# Designing a minibinder against Squamosa promoter-binding protein 15

The target is Squamosa promoter-binding protein 15 from Streptomyces adustus, or possibly one domain of it.

Target sequence: MSWVANVMISVDMADNASVKTLSEWLRTEAPRRTQPEARGVGFLNLLTSTETNQWGGWKNPECAVWAGVLNHADLDALKQRVFETPWREPNMVQLLVMDQEESFFRIWMIRGNELRQFAPLQPNEEDEGFFEDAGFYLNG

Starting binder, 94 residues: MRRLRDFTLEELIELYRRLERAKDELIAEIEDPEEREVYYRMFAIAKAVAKAAEETEDPARKAALKLFLRRLIRAFASIMAEARKELRRRRRRR

Predicted starting complex, target first:
């Protein structure tokens, strides 16, 4: 049975090379939880572009965003690798991880000497007025 | 009320655009500047996901990006609902 984690990371544009290195580590070296003969759990794709023609003349995005789907990833190893990466702009790093069994992203950001989790708000599935309480989705 | 899981990618992108237009107004009501930064950064991620989902021709990649966008929209809706409740609490307490 496949065990899947959905991952997104945003970084400063100057750190794209560091994410590329992280992505190669994910592809070739990252440990799998339960399969000792397998190495690599996936990779990250850059979602933002530096090609201004494709974006209709917009300025470059404020950050670079990478995303991927990881299979059998040891998520503690992923978090440790993100923390150990020598980011040029560590304050700009935001890691979002959604475990297959969860319905929301957990959020990790670098603050001082730690990779700190920020508690996400949990959707209240019992609240049928959920979007109406937000006040602007469907009714304006 | 429709469930987000039933929305097409086009509908999810339209919901994201509506959220993006309102983000500064609603996030500004969050008093903690660190918490505001968390949510502003999530909007930057959602912009990239929505754009990539529109541009890719690979159906499997498009489906994965649609899932990412749907989950981000759920998180944003929760954030906006909490911000509106806090505004109501402050006005009523004072």
């Amino acid at each position: 049975m496949s065990w899947v984690a959905n991952v997104m990371i945003s970084v400063d544009m100057a750190d794209n090379a560091s994410v590329k290195t992280l992505s190669e580590w994910l592809r070739t070296e990252a440990p799998r939880r339960t399969q000792p003969e397998a190495r690599g759990v996936g990779f990250l794709n850059l979602l933002t572009s530096t090609e201004t023609n494709q974006w209709g003349g917009w300025k470059n995005p404020e950050c670079a965003v990478w995303a991927g789907v990881l299979n059998h990833a040891d998520l503690d190893a992923l978090k440790q690798r993100v923390f150990e990466t020598p980011w040029r702009e560590p304050n700009m790093v935001q890691l979002l991880v959604m475990d297959q069994e969860e319905s929301f992203f957990r959020i990790w950001m670098i603050r001082g000497n730690e990779l700190r989790q920020f508690a996400p708000l949990q959707p209240n599935e019992e609240d049928e007025g959920f979007f109406e309480d937000a006040g602007f989705y469907l009714n304006g | 009320m429709r469930r987000l899981r039933d929305f097409t990618l086009e509908e999810l992108i339209e919901l994201y655009r509506r959220l993006e237009r309102a983000k500064d107004e609603l996030i500004a009501e969050i008093e903690d500047p660190e918490e505001r930064e968390v949510y502003y950064r999530m909007f930057a991620i959602a912009k990239a996901v929505a754009k990539a989902a529109e541009e890719t021709e690979d159906p499997a990649r498009k489906a994965a990006l649609k899932l990412f966008l749907r989950r981000l929209i759920r998180a944003f809706a929760s954030i906006m609902a909490e911000a509106r409740k806090e505004l109501r609490r402050r006005r009523r307490r004072r």

Every structure and binding effect described here is computed, and none has been measured.

## 1. L26A and R41S

The first mutant combines L26A in helix 1 with R41S in helix 2, for a large predicted loss against the starting design. In that design, binder Arg41 hydrogen bonds to the target's Ser10 and Met92 backbone and lies against Met92 and Gln94, while Leu26 makes no consistent contact. The mutant cannot be placed on the target with confidence, so there are no new contacts to compare, and the loss cannot be assigned to either change. The starting design remains the current lead.

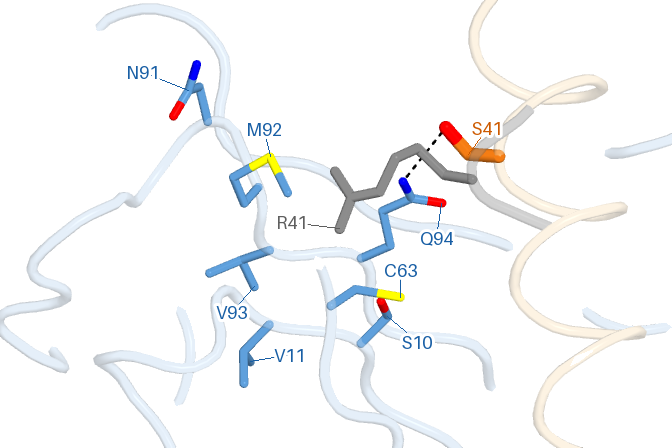
R41S near target Ser10, Met92 and Gln94, with the old side chain gray, the new one orange and target residues blue, as in all the close-ups. Here and below, any dashes link polar atoms that lie close in one sampled model; the text counts only contacts that most of the models share.

## 2. A44Y

A44Y, in helix 2, is predicted to boost binding. The alanine only grazes target Cys63 and Val65, whereas the tyrosine rests against Cys63. Its broad ring probably covers surface that a methyl group cannot reach. This mutant becomes the current lead.

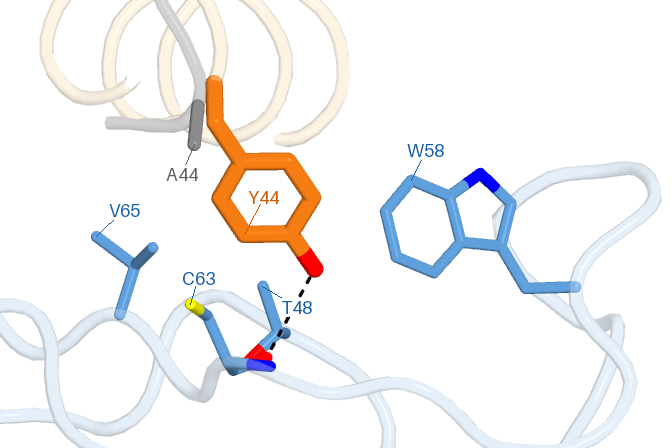
A44Y with target Thr48, Trp58, Cys63 and Val65.

## 3. F68V

With F68V in helix 3, the binder underperforms in silico. Phe68 spreads across the target's strand residues Asn6, Met8, Ala67 and Val69. Valine keeps Met8 and picks up Phe105 but gives up the rest. A flat ring seems better suited to this sheet surface than a short, branched side chain, so Phe68 stays.

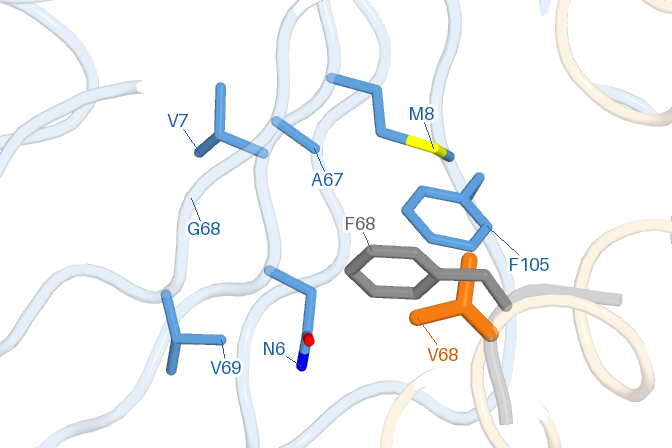
F68V with target Asn6, Met8, Ala67, Val69 and Phe105.

## 4. E55R and M80F

Pairing E55R in helix 2 with M80F in helix 3 gives a predicted gain. Glu55 has no lasting partner, but arginine can donate a hydrogen bond, and here it reaches the backbone of target Leu47. At position 80, methionine's contact with target Ala134 gives way to phenylalanine's with Phe130, bringing aromatic rings together. Elsewhere, binder Tyr39 meets target Ala119 and binder Leu67 meets Met98, while the bond from binder Arg41 to Ser10 drops out. Either change could account for the gain, and both enter the current lead.

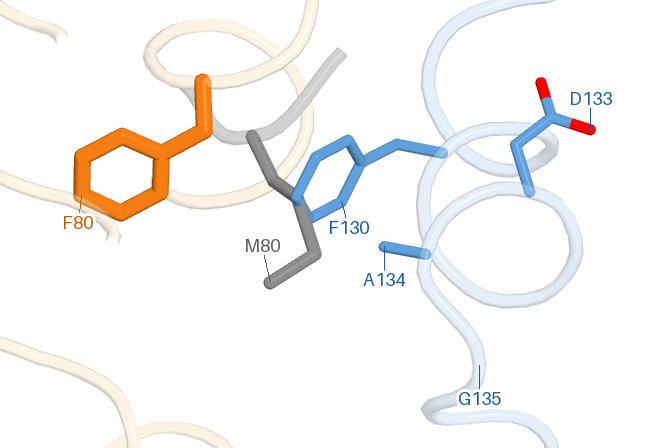
M80F with target Phe130, Asp133, Ala134 and Gly135.

## 5. F80N

F80N, at the same helix 3 site, is predicted to be deleterious. Asparagine leaves target Phe130 and instead touches Ala134 and Gly135, hydrogen bonding to their backbone. The binder shifts on the target, and its Phe7 and Glu14 lose target Leu138. The new polar bonds apparently do not repay the loss of nonpolar packing. The current lead keeps Phe80, although this comparison does not tell us whether phenylalanine beats the original methionine.

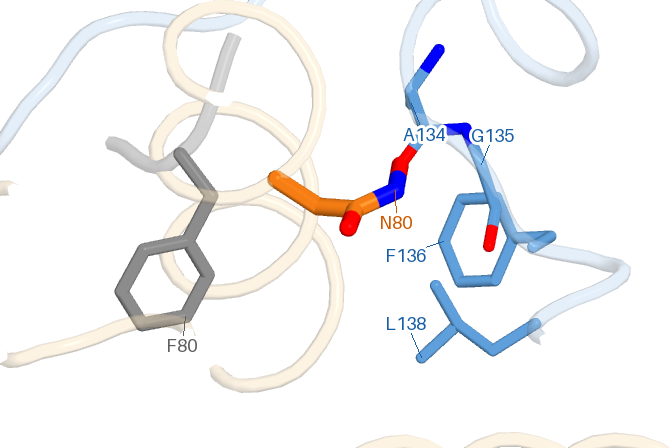
F80N with target Ala134, Gly135, Phe136 and Leu138, the old binder laid onto the new pose.

## 6. E11K

The charge reversal E11K, in helix 1, is predicted to be neutral. Glu11 leans on target Leu138, while lysine finds no regular partner. Binder Arg18 gains a hydrogen bond to the backbone of target Phe136, and binder Arg71 loses one to that of Ser103. Neither the charge at position 11 nor its contact seems to matter much. The current lead is unchanged.

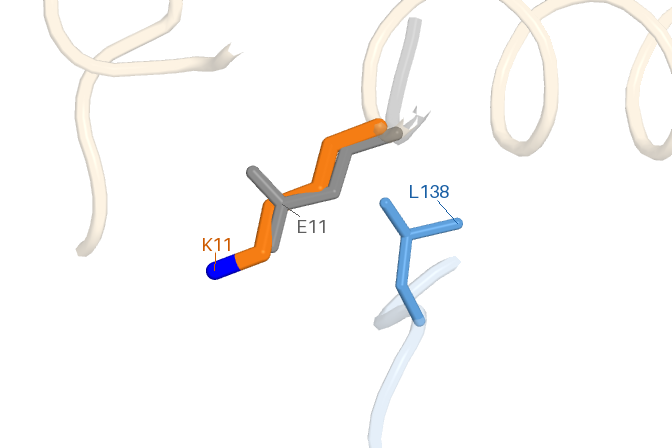
E11K beside target Leu138.

## 7. Y39H

Y39H in helix 2 brings a large predicted loss. Tyr39 sits against Ala119 in a target loop, a contact that the smaller, more polar histidine does not maintain. Binder Leu4 also parts from target Glu128, and binder Glu14 from Leu138, although some contacts form elsewhere. The local contact seems too modest to explain so large an effect. Tyrosine may also help hold the binder's helices in position, and it is retained.

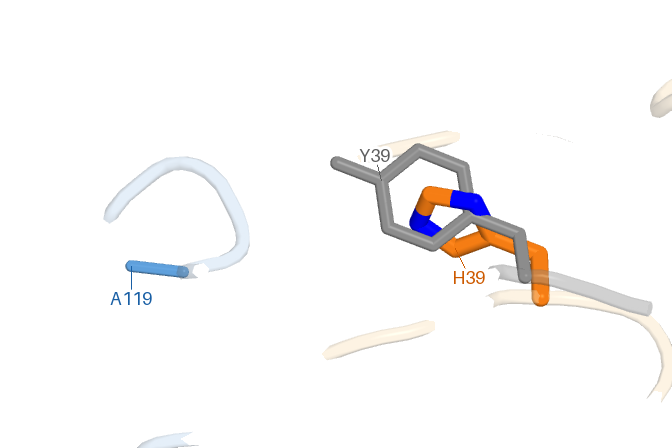
Y39H beside target Ala119.

## 8. M42L

M42L, also in helix 2, is predicted to diminish binding. Methionine contacts target Ile107, and leucine contacts both Ile107 and Leu96. Helix 3, however, loses ground: binder Leu67 leaves target Met98, Phe68 leaves Phe105, and Arg71 loses its bond to the Ser103 backbone. One reading is that branched leucine fits less easily than flexible methionine and disturbs the neighboring helix. An added local contact need not improve the whole interface, and Met42 stays.

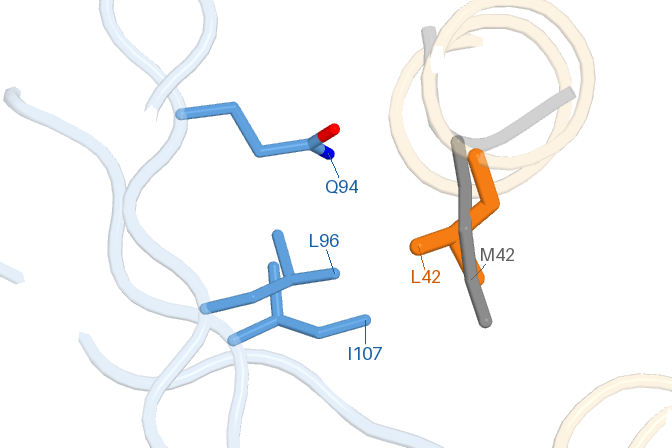
M42L with target Gln94, Leu96 and Ile107.

## 9. A75L

The helix 3 mutant A75L outperforms the current lead in silico. Alanine just brushes target Pro120, whereas leucine extends to Phe105 and Ile107. The longer side chain probably fills space left open beside these nonpolar residues. Other contacts appear too: binder Arg5 forms a salt bridge with target Glu125, binder Tyr39 bonds to the Ala119 backbone, and binder Ser78 meets Pro123. Leu75 joins Tyr44, Arg55 and Phe80 in the current lead.

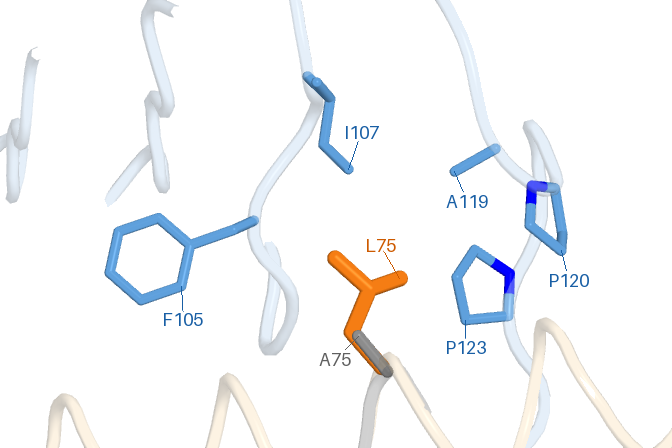
A75L with target Phe105, Ile107, Ala119, Pro120 and Pro123.

## 10. K85R

K85R, in helix 3, brings neither a predicted gain nor a predicted loss. Lysine has no stable contact, and arginine forms a salt bridge with target Asp127. A bridge at the edge of an interface competes with water and restrains a flexible side chain, which may be why it adds so little. The change is not carried forward.

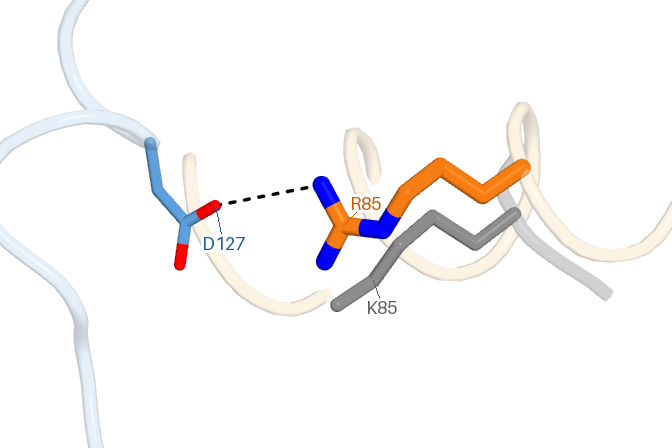
K85R beside target Asp127.

## 11. I13V and A52R

Together, I13V in helix 1 and A52R in helix 2 are predicted to be neutral. Neither residue at position 13 engages the target. Arg52 preserves alanine's contact with target Leu47 and adds hydrogen bonds to the Leu46 and Leu47 backbone, but binder Arg55 loses its own bond to Leu47. One arginine may simply be taking over from the other. Neither change is adopted.

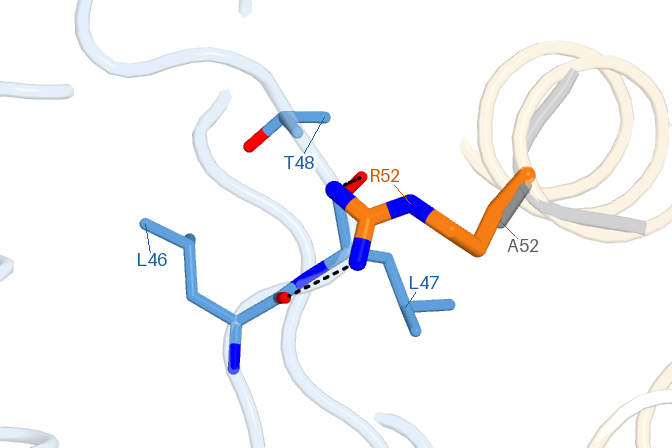
A52R with target Leu46, Leu47 and Thr48.

## 12. R41G

R41G removes a helix 2 side chain entirely, and the mutant performs about like the current lead in silico. In that lead, Arg41 hydrogen bonds to target Ser10 and the Met92 backbone and rests on Met92. Glycine makes only a glancing contact with Gln94. The arginine's bonds thus appear dispensable, perhaps because water can satisfy the same groups. This casts suspicion on L26A in the first mutant, though serine and glycine differ and so do the backgrounds. Arg41 stays.

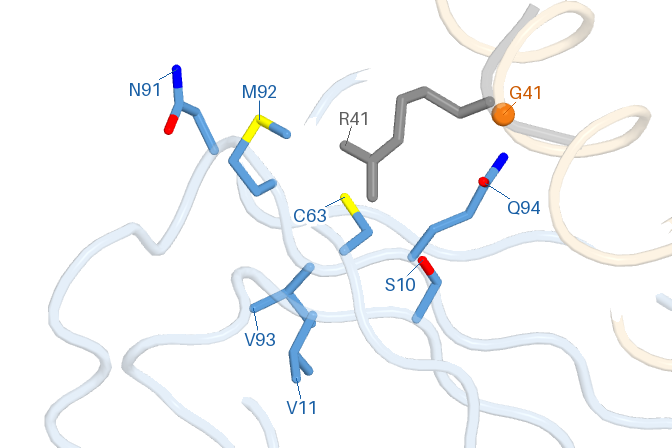
R41G with target Ser10, Met92 and Gln94.

## 13. L26I

L26I in helix 1 is predicted to be strongly deleterious. In the current lead, Leu26 nestles against target Phe130 and Phe136, and isoleucine holds on to neither. The binder's N-terminal loop also loses the contacts of Leu4 with target Glu128 and of Arg5 with Glu125, while helix 3 gains contacts at Asp133 and Ala134. Isoleucine is as large as leucine but branches closer to the backbone, so shape is the likely issue. Both mutants lacking Leu26 fare badly, and it is kept.

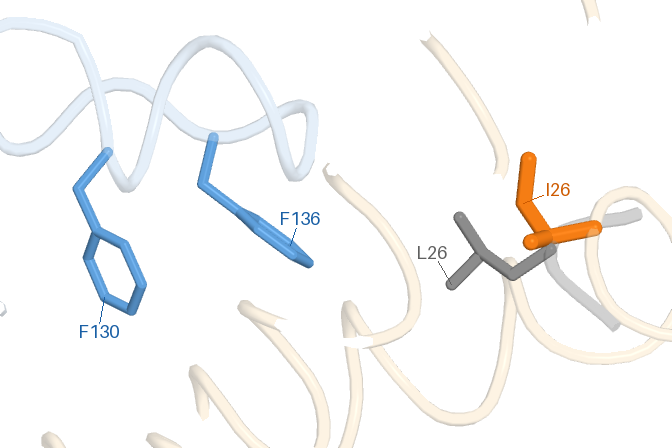
L26I with target Phe130 and Phe136.

## 14. L75Q

L75Q, in helix 3, is predicted to leave binding about the same. Leucine contacts target Phe105 and Ile107. Glutamine trades Ile107 for Phe104, stays against Phe105 and hydrogen bonds to its backbone. That bond may offset losses elsewhere, including the salt bridge from binder Arg5 to target Glu125. With alanine, leucine and glutamine compared, reaching Phe105 seems to matter more than being strictly nonpolar. The current lead retains leucine.

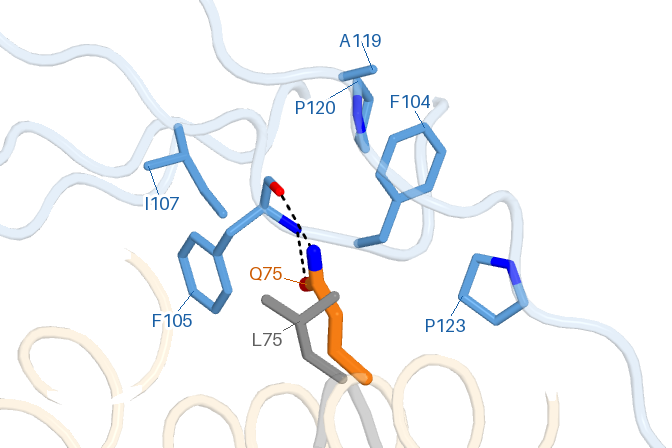
L75Q with target Phe104, Phe105 and Ile107.

## 15. M1R and R74K

This mutant carries M1R in the N-terminal loop and R74K in helix 3, a pairing predicted to be neutral. Met1 touches target Glu128, Gly129 and Tyr137, whereas Arg1 touches Glu132. Arg74 lies along target Asn124, Glu125 and Glu128, bonding to the Asn124 backbone and forming a salt bridge with Glu128. Lysine gives up Asn124 but bridges to both glutamates. Either positive residue may suit this acidic patch, though the two changes could be masking each other. Neither is carried forward.

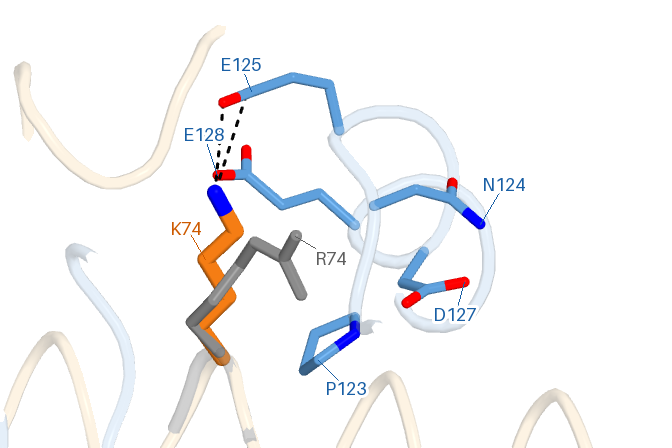
R74K with target Asn124, Glu125 and Glu128.

## 16. V49M

For V49M in helix 2, the result is a large predicted loss. Valine only skims target Met8 and Leu47, and methionine presses against Met8 and Val65. Its neighbors lose contacts: binder Tyr44 with target Cys63, Ile45 with Leu96, and Ala48 with Val65. Binder Ala48 and Ala52 now meet target Thr48. The longer side chain probably wedges helix 2 out of its seat, so a light contact does not always mean there is room to grow. Val49 stays.

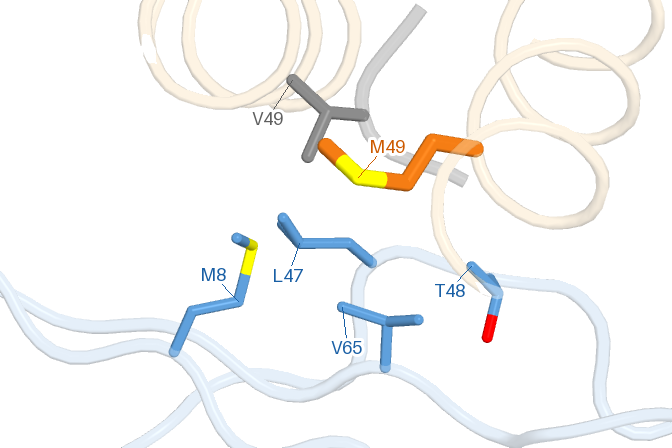
V49M with target Met8, Leu47, Thr48 and Val65.

## The best design and what the target wants

The best design overall is the ninth mutant, carrying A44Y, E55R, A75L and M80F. It shows a large predicted gain over the starting design, and its interface is modelled with confidence.

Final sequence: MRRLRDFTLEELIELYRRLERAKDELIAEIEDPEEREVYYRMFYIAKAVAKAAERTEDPARKAALKLFLRRLIRLFASIFAEARKELRRRRRRR

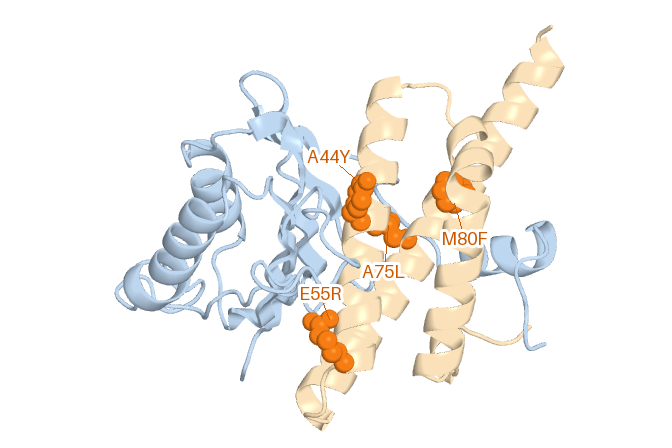
The whole final complex, with the target pale blue, the binder pale orange and the side chains that differ from the start as orange spheres.

The predictions favor close, largely nonpolar coverage of two target surfaces. The first is the sheet around Met8, Val65, Leu96 and Ile107, with its adjoining loops, which binder Val38, Met42, Ile45 and Phe68 cover. Here the models prefer flexible methionine at binder position 42, aromatic rings at 44 and 68, and a compact valine at 49. Position 75 does well with leucine or glutamine, both long enough to reach target Phe105, and position 39 with tyrosine beside target Ala119.

The second surface is the aromatic patch of target Phe130, Phe131 and Phe136, met by binder Leu15, Leu19, Leu26 and Phe80. The predictions favor leucine at 26, and phenylalanine over asparagine at 80.

Around these surfaces, the modelled binder offers Glu34 and Glu37 to target Arg111, a positive residue at 74 to Glu128, and Arg55 to the Leu47 backbone. Their individual worth is not established, and adding a salt bridge at 85 or removing the hydrogen bonds at 41 makes little predicted difference. What the predictions disfavor is shrinking the rings at 39, 68 or 80, altering the branching at 26 or 42, and crowding position 49.